# Fitting a helical minibinder to a CdiA-CT RNase A domain

A surface that mixes charged, polar and greasy groups poses an awkward chemical problem. A binder must cover the apolar patches while replacing the water it strips from the polar ones, often within a single turn of helix. The site considered here, on a bacterial CdiA-CT RNase A domain-containing protein from Sphingomonadales, is such a surface: arginines and histidines lie beside aromatic rings, aliphatic side chains and exposed loop backbone. All structures and binding changes described here come from computational modelling rather than measurement.

Target sequence: MPYTPFTLDEVRRIFVQSEQGTGHAGARHVDITNAAMWDRMQGSRGSRAVAAITSFVKFDDQLGAALELLNSPANDAALEQFRCEHKPGRPYFAIQHRLAAPVQMRYAIGGGTRTFPCTLVRLILEKKYGRPRNMHVVTFFGEFG

Starting 63-residue minibinder: DEDQADLLEQAFLGRSLYRAFMERGNERAFEIFREMSEFEKDPFLRREFKRLLEEMERERRRR

Predicted starting complex, target first:
């Protein structure tokens, strides 16, 4: 059975609750400054250096993309697998989704930042009982392609 | 945990660039991937990215 359709308010609660825990979707992939992107790429205190990073321009853009992913019939089988089979403590659960319309996405690589019209996003989940839909969002970010 | 998530994100980003070039001929994706592979510091990802870059370079020469 497919999931009952998500509402925007429910997705917001999931993302906010996840960020209050160990989730990084907001801190790493929404409206991050050029300086913060640079710090992530340099391996600032306590953080591993990364070669590239993408960021949504606004949190509402991130939520809208997540709502589209979670309500898309194309992802029903993956979401059913998450609901019925995925367990706490298992490896991360990943869903890639092609957006119907591009969203503006910032990215950094090397010493510069740029934007591109992004249509591909990836949601990384863990099972966490007691949360809406038992969902913990580890991260959610734009991909190239 | 956080390091594992970062490695996973980098792997997905690199793979998406590889596919954009190999499947769609996106030359900009090639340039971005080459730059990404130069800056990647994790030894396992660097090895994989170097392998993918060699594939992309061969494909570019064929075109």
């Amino acid at each position: 059975m497919p999931y009952t359709p998500f509402t925007l308010d429910e997705v917001r609660r999931i993302f906010v609750q996840s960020e209050q825990g160990t989730g990084h979707a907001g801190a790493r992939h929404v409206d991050i400054t050029n300086a913060a992107m640079w710090d992530r790429m340099q391996g600032s205190r306590g953080s591993r250096a990364v070669a590239a990073i993408t960021s949504f321009v606004k949190f509402d853009d991130q939520l809208g993309a997540a709502l589209e992913l979670l309500n898309s019939p194309a992802n029903d089988a993956a979401l059913e697998q998450f609901r019925c089979e995925h367990k706490p403590g298992r490896p991360y659960f990943a869903i890639q989704h092609r957006l119907a319309a591009p969203v503006q996405m910032r990215y950094a690589i090397g010493g510069g930042t740029r934007t591109f019209p992004c249509t591909l996003v990836r949601l990384i989940l863990e099972k966490k009982y007691g949360r809406p839909r038992n969902m913990h969002v580890v991260t959610f970010f734009g991909e190239f392609g | 945990d956080e390091d594992q998530a970062d490695l996973l994100e980098q792997a997905f980003l690199g793979r998406s660039l590889y596919r954009a070039f190999m499947e769609r001929g996106n030359e900009r994706a090639f340039e971005i991937f080459r730059e990404m592979s130069e800056f990647e510091k994790d030894p396992f990802l660097r090895r994989e990215f170097k392998r993918l870059l060699e594939e992309m370079e061969r494909e570019r020469r064929r075109r």

The binder's first helix makes most of the starting contacts, while its second lies against the target around Ala51 and Ile109. Each round mutates the current lead, the best design so far, and is judged against it.

## Round 1: Ala5→Val/Glu35→Leu

For Ala5→Val/Glu35→Leu, the predicted outcome is a gain of affinity. In the first helix, Ala5 touches only the target's Tyr92, whereas valine also reaches Val138 and Thr139. In the second, Leu35 replaces a charged side chain against the target's Ile109. Both mutations plausibly improve apolar packing, though their contributions cannot be separated. The pair becomes the current lead.

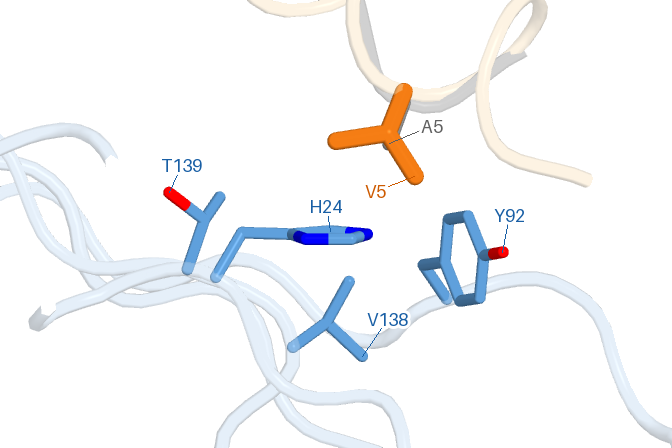
Ala5→Val beside target His24, Tyr92, Val138 and Thr139, with the old side chain gray, the new one orange and target residues blue. Dashes in these pictures mark polar contacts in a single prediction; the discussion ignores those that don't recur across predictions.

## Round 2: Asp6→Ser/Leu35→Val

Following Asp6→Ser/Leu35→Val, the binder is expected to hold the target about as tightly as the current lead. Serine exchanges aspartate's salt bridges to target Arg28 and Arg40 for hydrogen bonds, and rests against Arg48 instead of Val50. Val35 still meets the target's Ile109. Unless opposing effects cancel, neither the charge nor the longer side chain seems essential. The lead is unchanged.

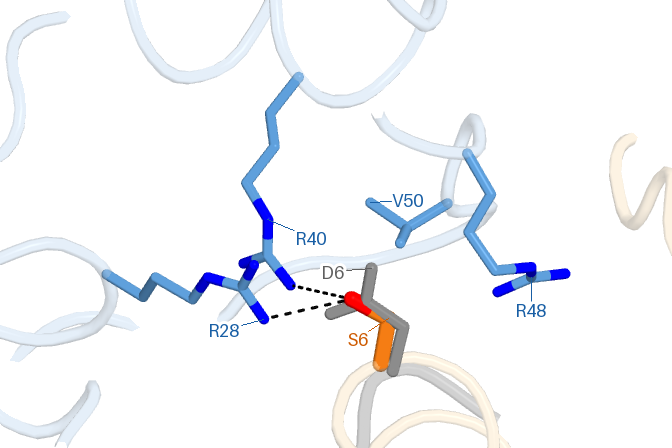
Asp6→Ser among target Arg28, Arg40, Arg48 and Val50.

## Round 3: Leu8→Gln/Glu9→Asp

The predicted binding outcome for Leu8→Gln/Glu9→Asp, relative to the current lead, is a large loss. The model cannot place this variant reliably, so only the old contacts offer clues. Leu8 lies against target Tyr92 and Ile124, and Glu9 hydrogen-bonds to His29 and Thr139 while covering Phe141. Glutamine brings polarity to a greasy patch, and aspartate may fall short of glutamate's partners. Both are discarded.

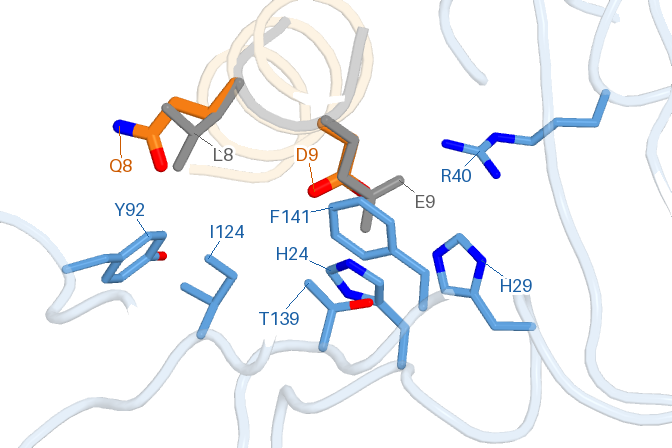
Leu8→Gln/Glu9→Asp near target His29, Tyr92, Ile124, Thr139 and Phe141.

## Round 4: Leu8→Trp/Asp42→Thr

Against the current lead, Leu8→Trp/Asp42→Thr likely loses on predicted binding. Tryptophan keeps the target's Tyr92 but trades Ile124 for Pro91, suggesting that the ring cannot settle where leucine does. In the binder's loop, Thr42 gives up the salt bridge to target Arg48 and only grazes that region. Either change could be responsible, and neither is kept.

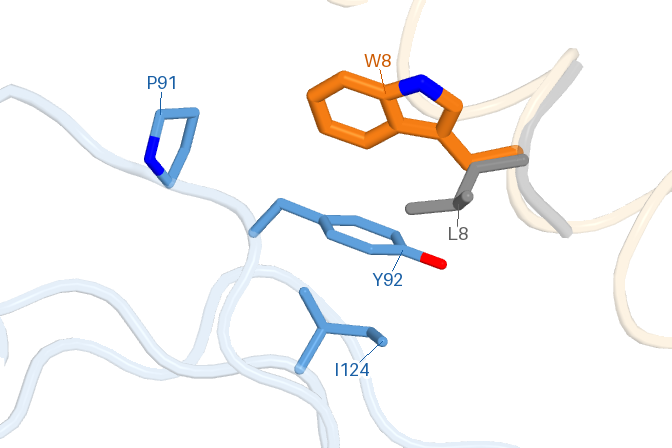
Leu8→Trp beside target Pro91, Tyr92 and Ile124.

## Round 5: Phe12→Tyr/Leu17→Gln

With Phe12→Tyr/Leu17→Gln, the modelled interaction is severely undermined. No dependable bound structure emerges. In the lead, Phe12 sits among target Ala94, Arg122, Ile124 and Phe141, while Leu17 leans on Phe144. Each mutation adds a polar group at a packing contact, and this round alone cannot apportion the cost. The lead stands.

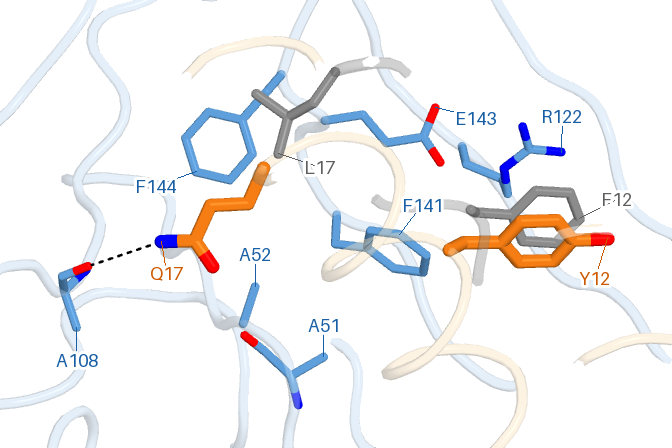
Phe12→Tyr/Leu17→Gln near target Arg122, Phe141, Glu143 and Phe144.

## Round 6: Gln10→Tyr/Leu35→His

The predicted grip of the Gln10→Tyr/Leu35→His variant loosens sharply. Its position on the target is uncertain. The original Gln10 rests on target Val50 and hydrogen-bonds to the backbone of Ala51 and Ala52, an arrangement that a rigid aromatic ring is unlikely to reproduce. Histidine is also a more polar partner than leucine for the target's Ile109. The pair is dropped.

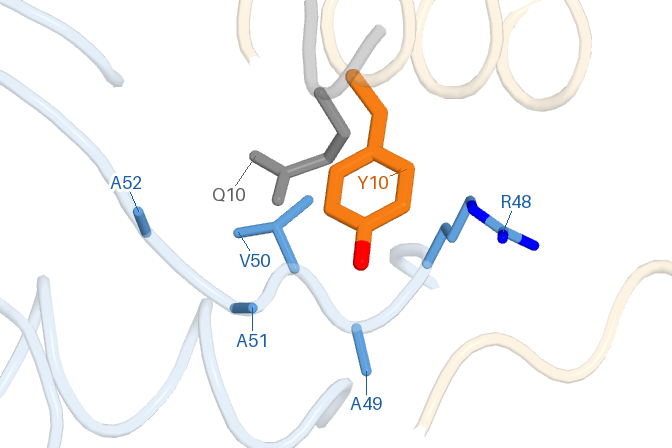
Gln10→Tyr beside the target loop from Arg48 to Ala52.

## Round 7: Glu9→Thr/Leu35→Phe

For Glu9→Thr/Leu35→Phe, the model predicts a loss of affinity. Threonine still touches target Phe141 but forfeits the hydrogen bonds to His29 and Thr139. Phe35 reaches target Gly110 as well as Ile109, yet the binder's Met36 loses Ile109 and its Phe39 loses Ala51 and Gly110. The added ring may displace its neighbours, compounding the missing polar contacts. Neither mutation is retained.

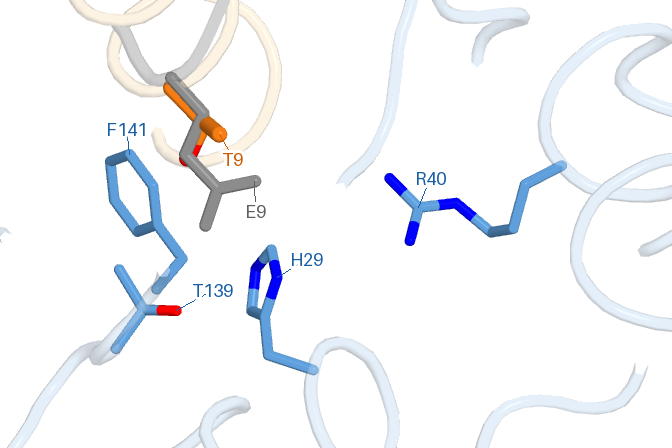
Glu9→Thr near target His29, Arg40, Thr139 and Phe141.

## Round 8: Glu9→Arg/Ile32→Val

After Glu9→Arg/Ile32→Val, the binder is expected to bind less tightly. Arginine preserves hydrogen bonds to target His29 and Thr139, but brings positive charge close to Arg40, and the binder's Gln10 loses its bond to the Ala51 backbone. In the second helix, the smaller Val32 keeps target Ile109 but leaves Tyr107. Repulsion and thinner packing are both plausible causes. The lead remains.

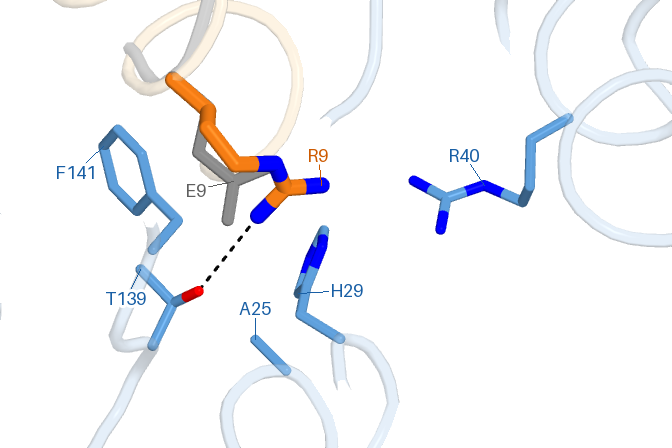
Glu9→Arg near target His29, Arg40, Thr139 and Phe141.

## Round 9: Gln10→Val/Glu40→Asp

Compared with the current lead, the computed binding outcome for Gln10→Val/Glu40→Asp is a heavy loss. The variant finds no convincing position on the target. Valine's side chain cannot hydrogen-bond to the backbone of target Ala51 and Ala52. Since the binder's Glu40 only brushes Ala51, losing the glutamine is the likelier cause, though it is not tested alone. Both are rejected.

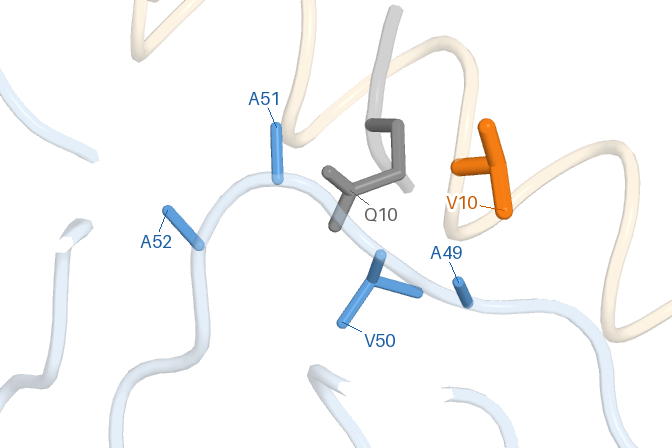
Gln10→Val beside target Ala49, Val50, Ala51 and Ala52.

## Round 10: Val5→Leu/Glu9→Pro

Val5→Leu/Glu9→Pro likely loses to the current lead by a wide margin in predicted binding. The model offers no trustworthy complex. Proline removes the carboxylate that engages target His29 and Thr139 and, lacking a backbone NH, probably distorts the first helix. Leucine may also crowd valine's place among target Tyr92, Val138 and Thr139. The pair is set aside.

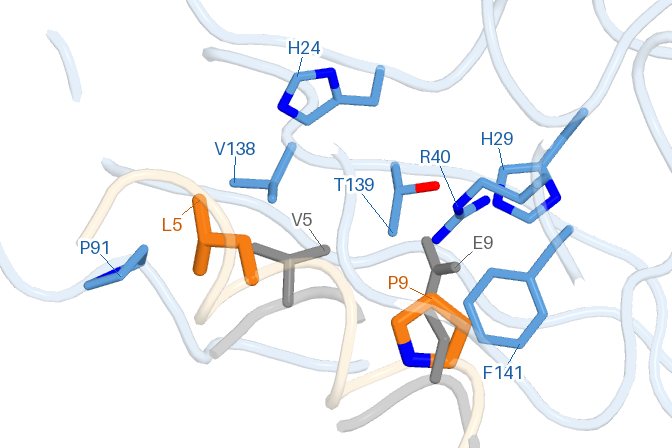
Val5→Leu/Glu9→Pro near target His29, Val138, Thr139 and Phe141.

## Round 11: Lys41→Arg

Under Lys41→Arg, the modelled interaction is essentially undisturbed. This loop lysine scarcely reaches the target's Ala49, and arginine lies more fully against it. The charge is conserved and the contact peripheral, which may explain the indifference. The lead keeps lysine.

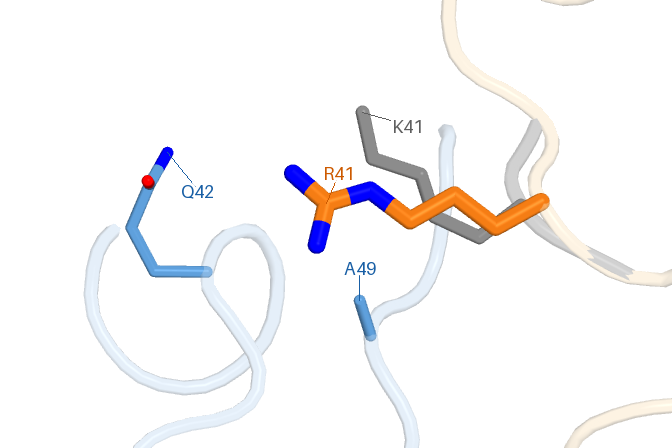
Lys41→Arg near target Gln42 and Ala49.

## Round 12: Phe12→Tyr

The predicted grip of the Phe12→Tyr variant tightens. Tyrosine retains target Ala94, Arg122 and Ile124, although contact with Phe141 lapses in this model. A hydroxyl may suit the polar edge near Arg122, but no new hydrogen bond appears, so the contacts do not explain the gain. The result does implicate Leu17→Gln in the loss of round 5. Tyr12 joins the current lead.

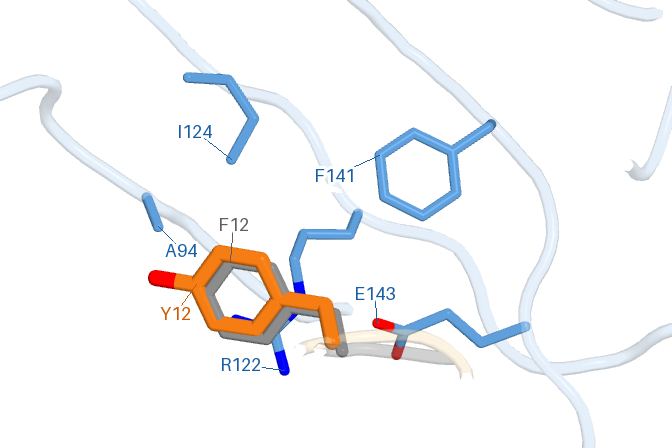
Phe12→Tyr among target Ala94, Arg122, Ile124, Phe141 and Glu143.

## Round 13: Ala29→Tyr

For Ala29→Tyr, the prediction is no appreciable change in affinity. This second-helix alanine has no consistent partner on the target. Tyrosine reaches target Phe144, but the binder's Leu13 loses contact with Glu143, perhaps offsetting any benefit. Alanine stays.

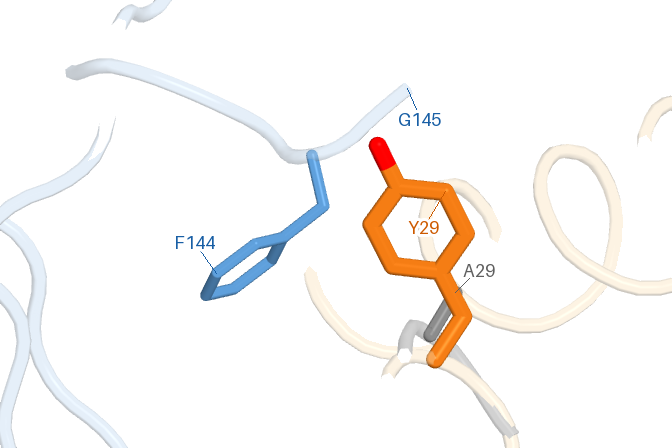
Ala29→Tyr beside target Phe144 and Gly145.

## Round 14: Ser16→Glu/Glu40→Arg

Following Ser16→Glu/Glu40→Arg, the binder is expected to bind far less tightly. Ser16 hydrogen-bonds to the backbone of target Phe144. Glutamate instead reaches Gln96 and Leu120, and places negative charge near Glu143. At binder position 40, arginine exchanges the salt bridge that glutamate makes with target Arg48 in this lead for a bond to the Ala49 backbone.

The binder's Leu7, Leu8 and Tyr12 also lose packing, although Val5 gains some. Mismatched charges may be shifting the first helix. Neither mutation is carried forward.

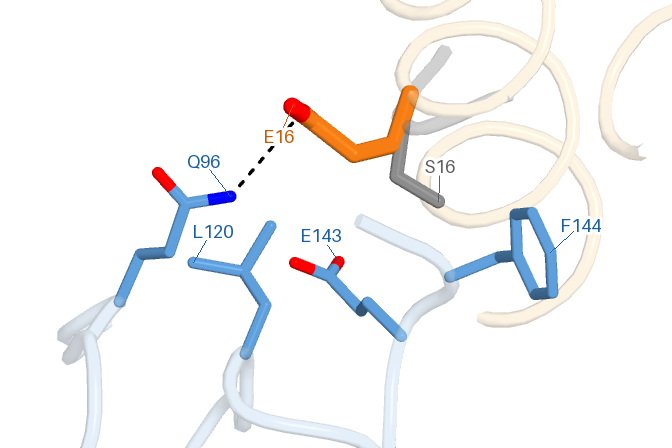
Ser16→Glu near target Gln96, Leu120, Glu143 and Phe144.

## Round 15: Leu13→Phe

The predicted binding outcome for Leu13→Phe, set against the current lead, is a wash. The ring keeps target Ala52, Glu143 and Phe144, and trades Phe141 for Thr54 and Ile109. The binder's Val5 and Ala29 gain contacts, while its Met36 loses Ile109. The extra bulk appears to rearrange the packing without improving it, and leucine is retained.

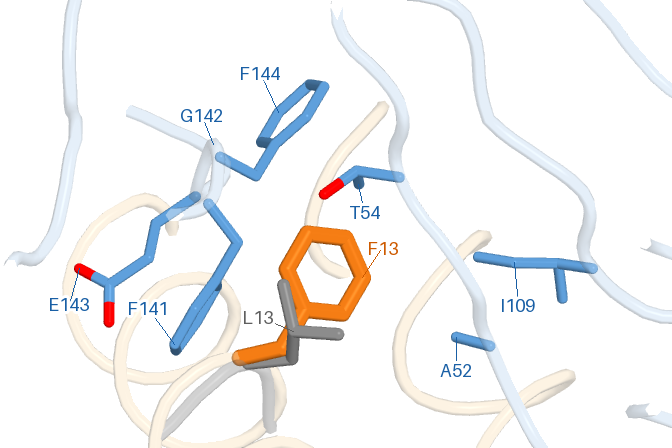
Leu13→Phe among target Ala52, Thr54, Ile109, Phe141 and Phe144.

## Round 16: Leu8→Tyr/Met36→Val

Against the current lead, Leu8→Tyr/Met36→Val likely loses heavily on predicted binding. Like tryptophan earlier, Tyr8 keeps target Tyr92 but misses Ile124. The shorter Val36 holds target Ile109 but no longer reaches Ala52. Elsewhere, binder Leu7 and Tyr12 lose packing, and binder Arg19 approaches the like-charged target Arg122. Both helices seem less well seated, and the pair is discarded.

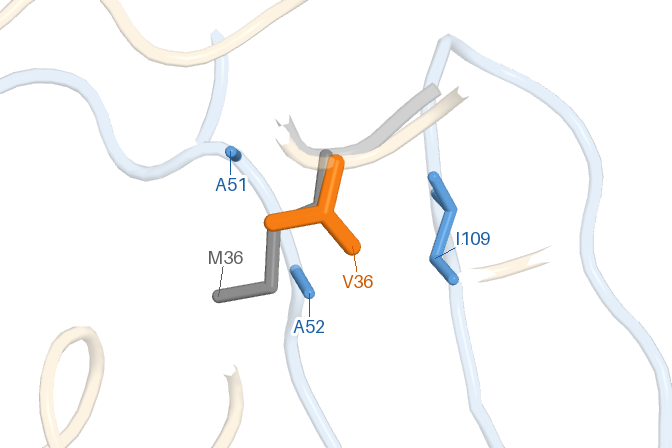
Met36→Val beside target Ala51, Ala52 and Ile109.

## Round 17: Asp6→Ser/Ile32→Leu

With Asp6→Ser/Ile32→Leu, the modelled interaction is reinforced. Serine again replaces salt bridges to target Arg28 and Arg40 with hydrogen bonds. Leu32 keeps target Tyr107 and exchanges Phe144 for Ile109, while binder Ser16 gains packing against Phe144 and Met36 releases Ile109. The tie in round 2 hints that leucine supplies the benefit, but neither mutation is tested alone. Both enter the lead.

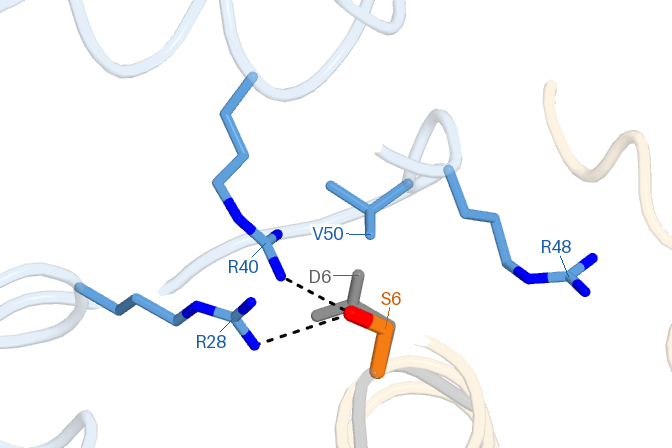
Asp6→Ser with target Arg28, Arg40, Arg48 and Val50.

## The resulting design and the demands of the site

The best design carries Ala5→Val/Asp6→Ser/Phe12→Tyr/Ile32→Leu/Glu35→Leu. It is predicted to bind far more strongly than the starting design, and its interface is modelled with confidence.

Final sequence: DEDQVSLLEQAYLGRSLYRAFMERGNERAFELFRLMSEFEKDPFLRREFKRLLEEMERERRRR

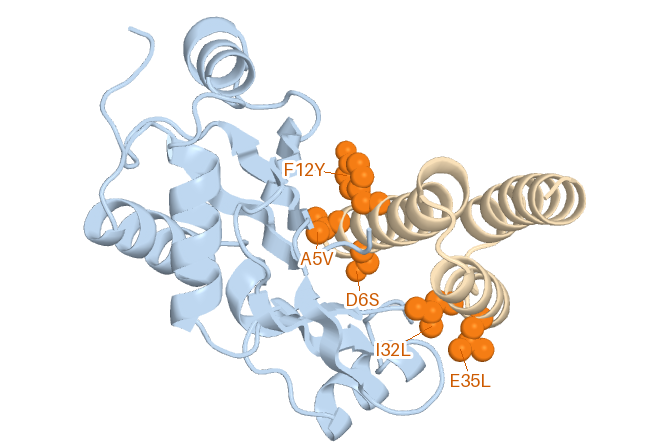
The final complex, with the target pale blue, the binder pale orange and side chains that differ from the start as orange spheres.

The predictions favor a first helix with precisely placed polar groups. Binder Glu9 engages target His29 and Thr139, and in the final model Arg28. Binder Gln10 and Ser16 satisfy the target backbone at Ala51, Ala52 and Phe144. Every variant replacing one of these residues is predicted to bind worse, although each also carries a second mutation. Position 6 accepts serine or aspartate beside the target's arginines, and binder Asp42 offers a charge partner for target Arg48.

Around these groups, the predictions favor closely fitted packing: valine at binder position 5, leucine at 8 to span target Tyr92 and Ile124, tyrosine at 12, leucine or phenylalanine at 13, and leucine at 17 against target Phe144. The second helix fares best with Leu32, leucine or valine at 35, and Met36, together covering target Tyr107, Ile109 and Ala52.

The modelled results argue against aromatic rings at binder position 8, polar side chains at 8 or 17, proline within the first helix, positive charge near target Arg40 and negative charge near target Glu143. Extra contact at the rim, as at binder positions 29 and 41, brings no predicted benefit.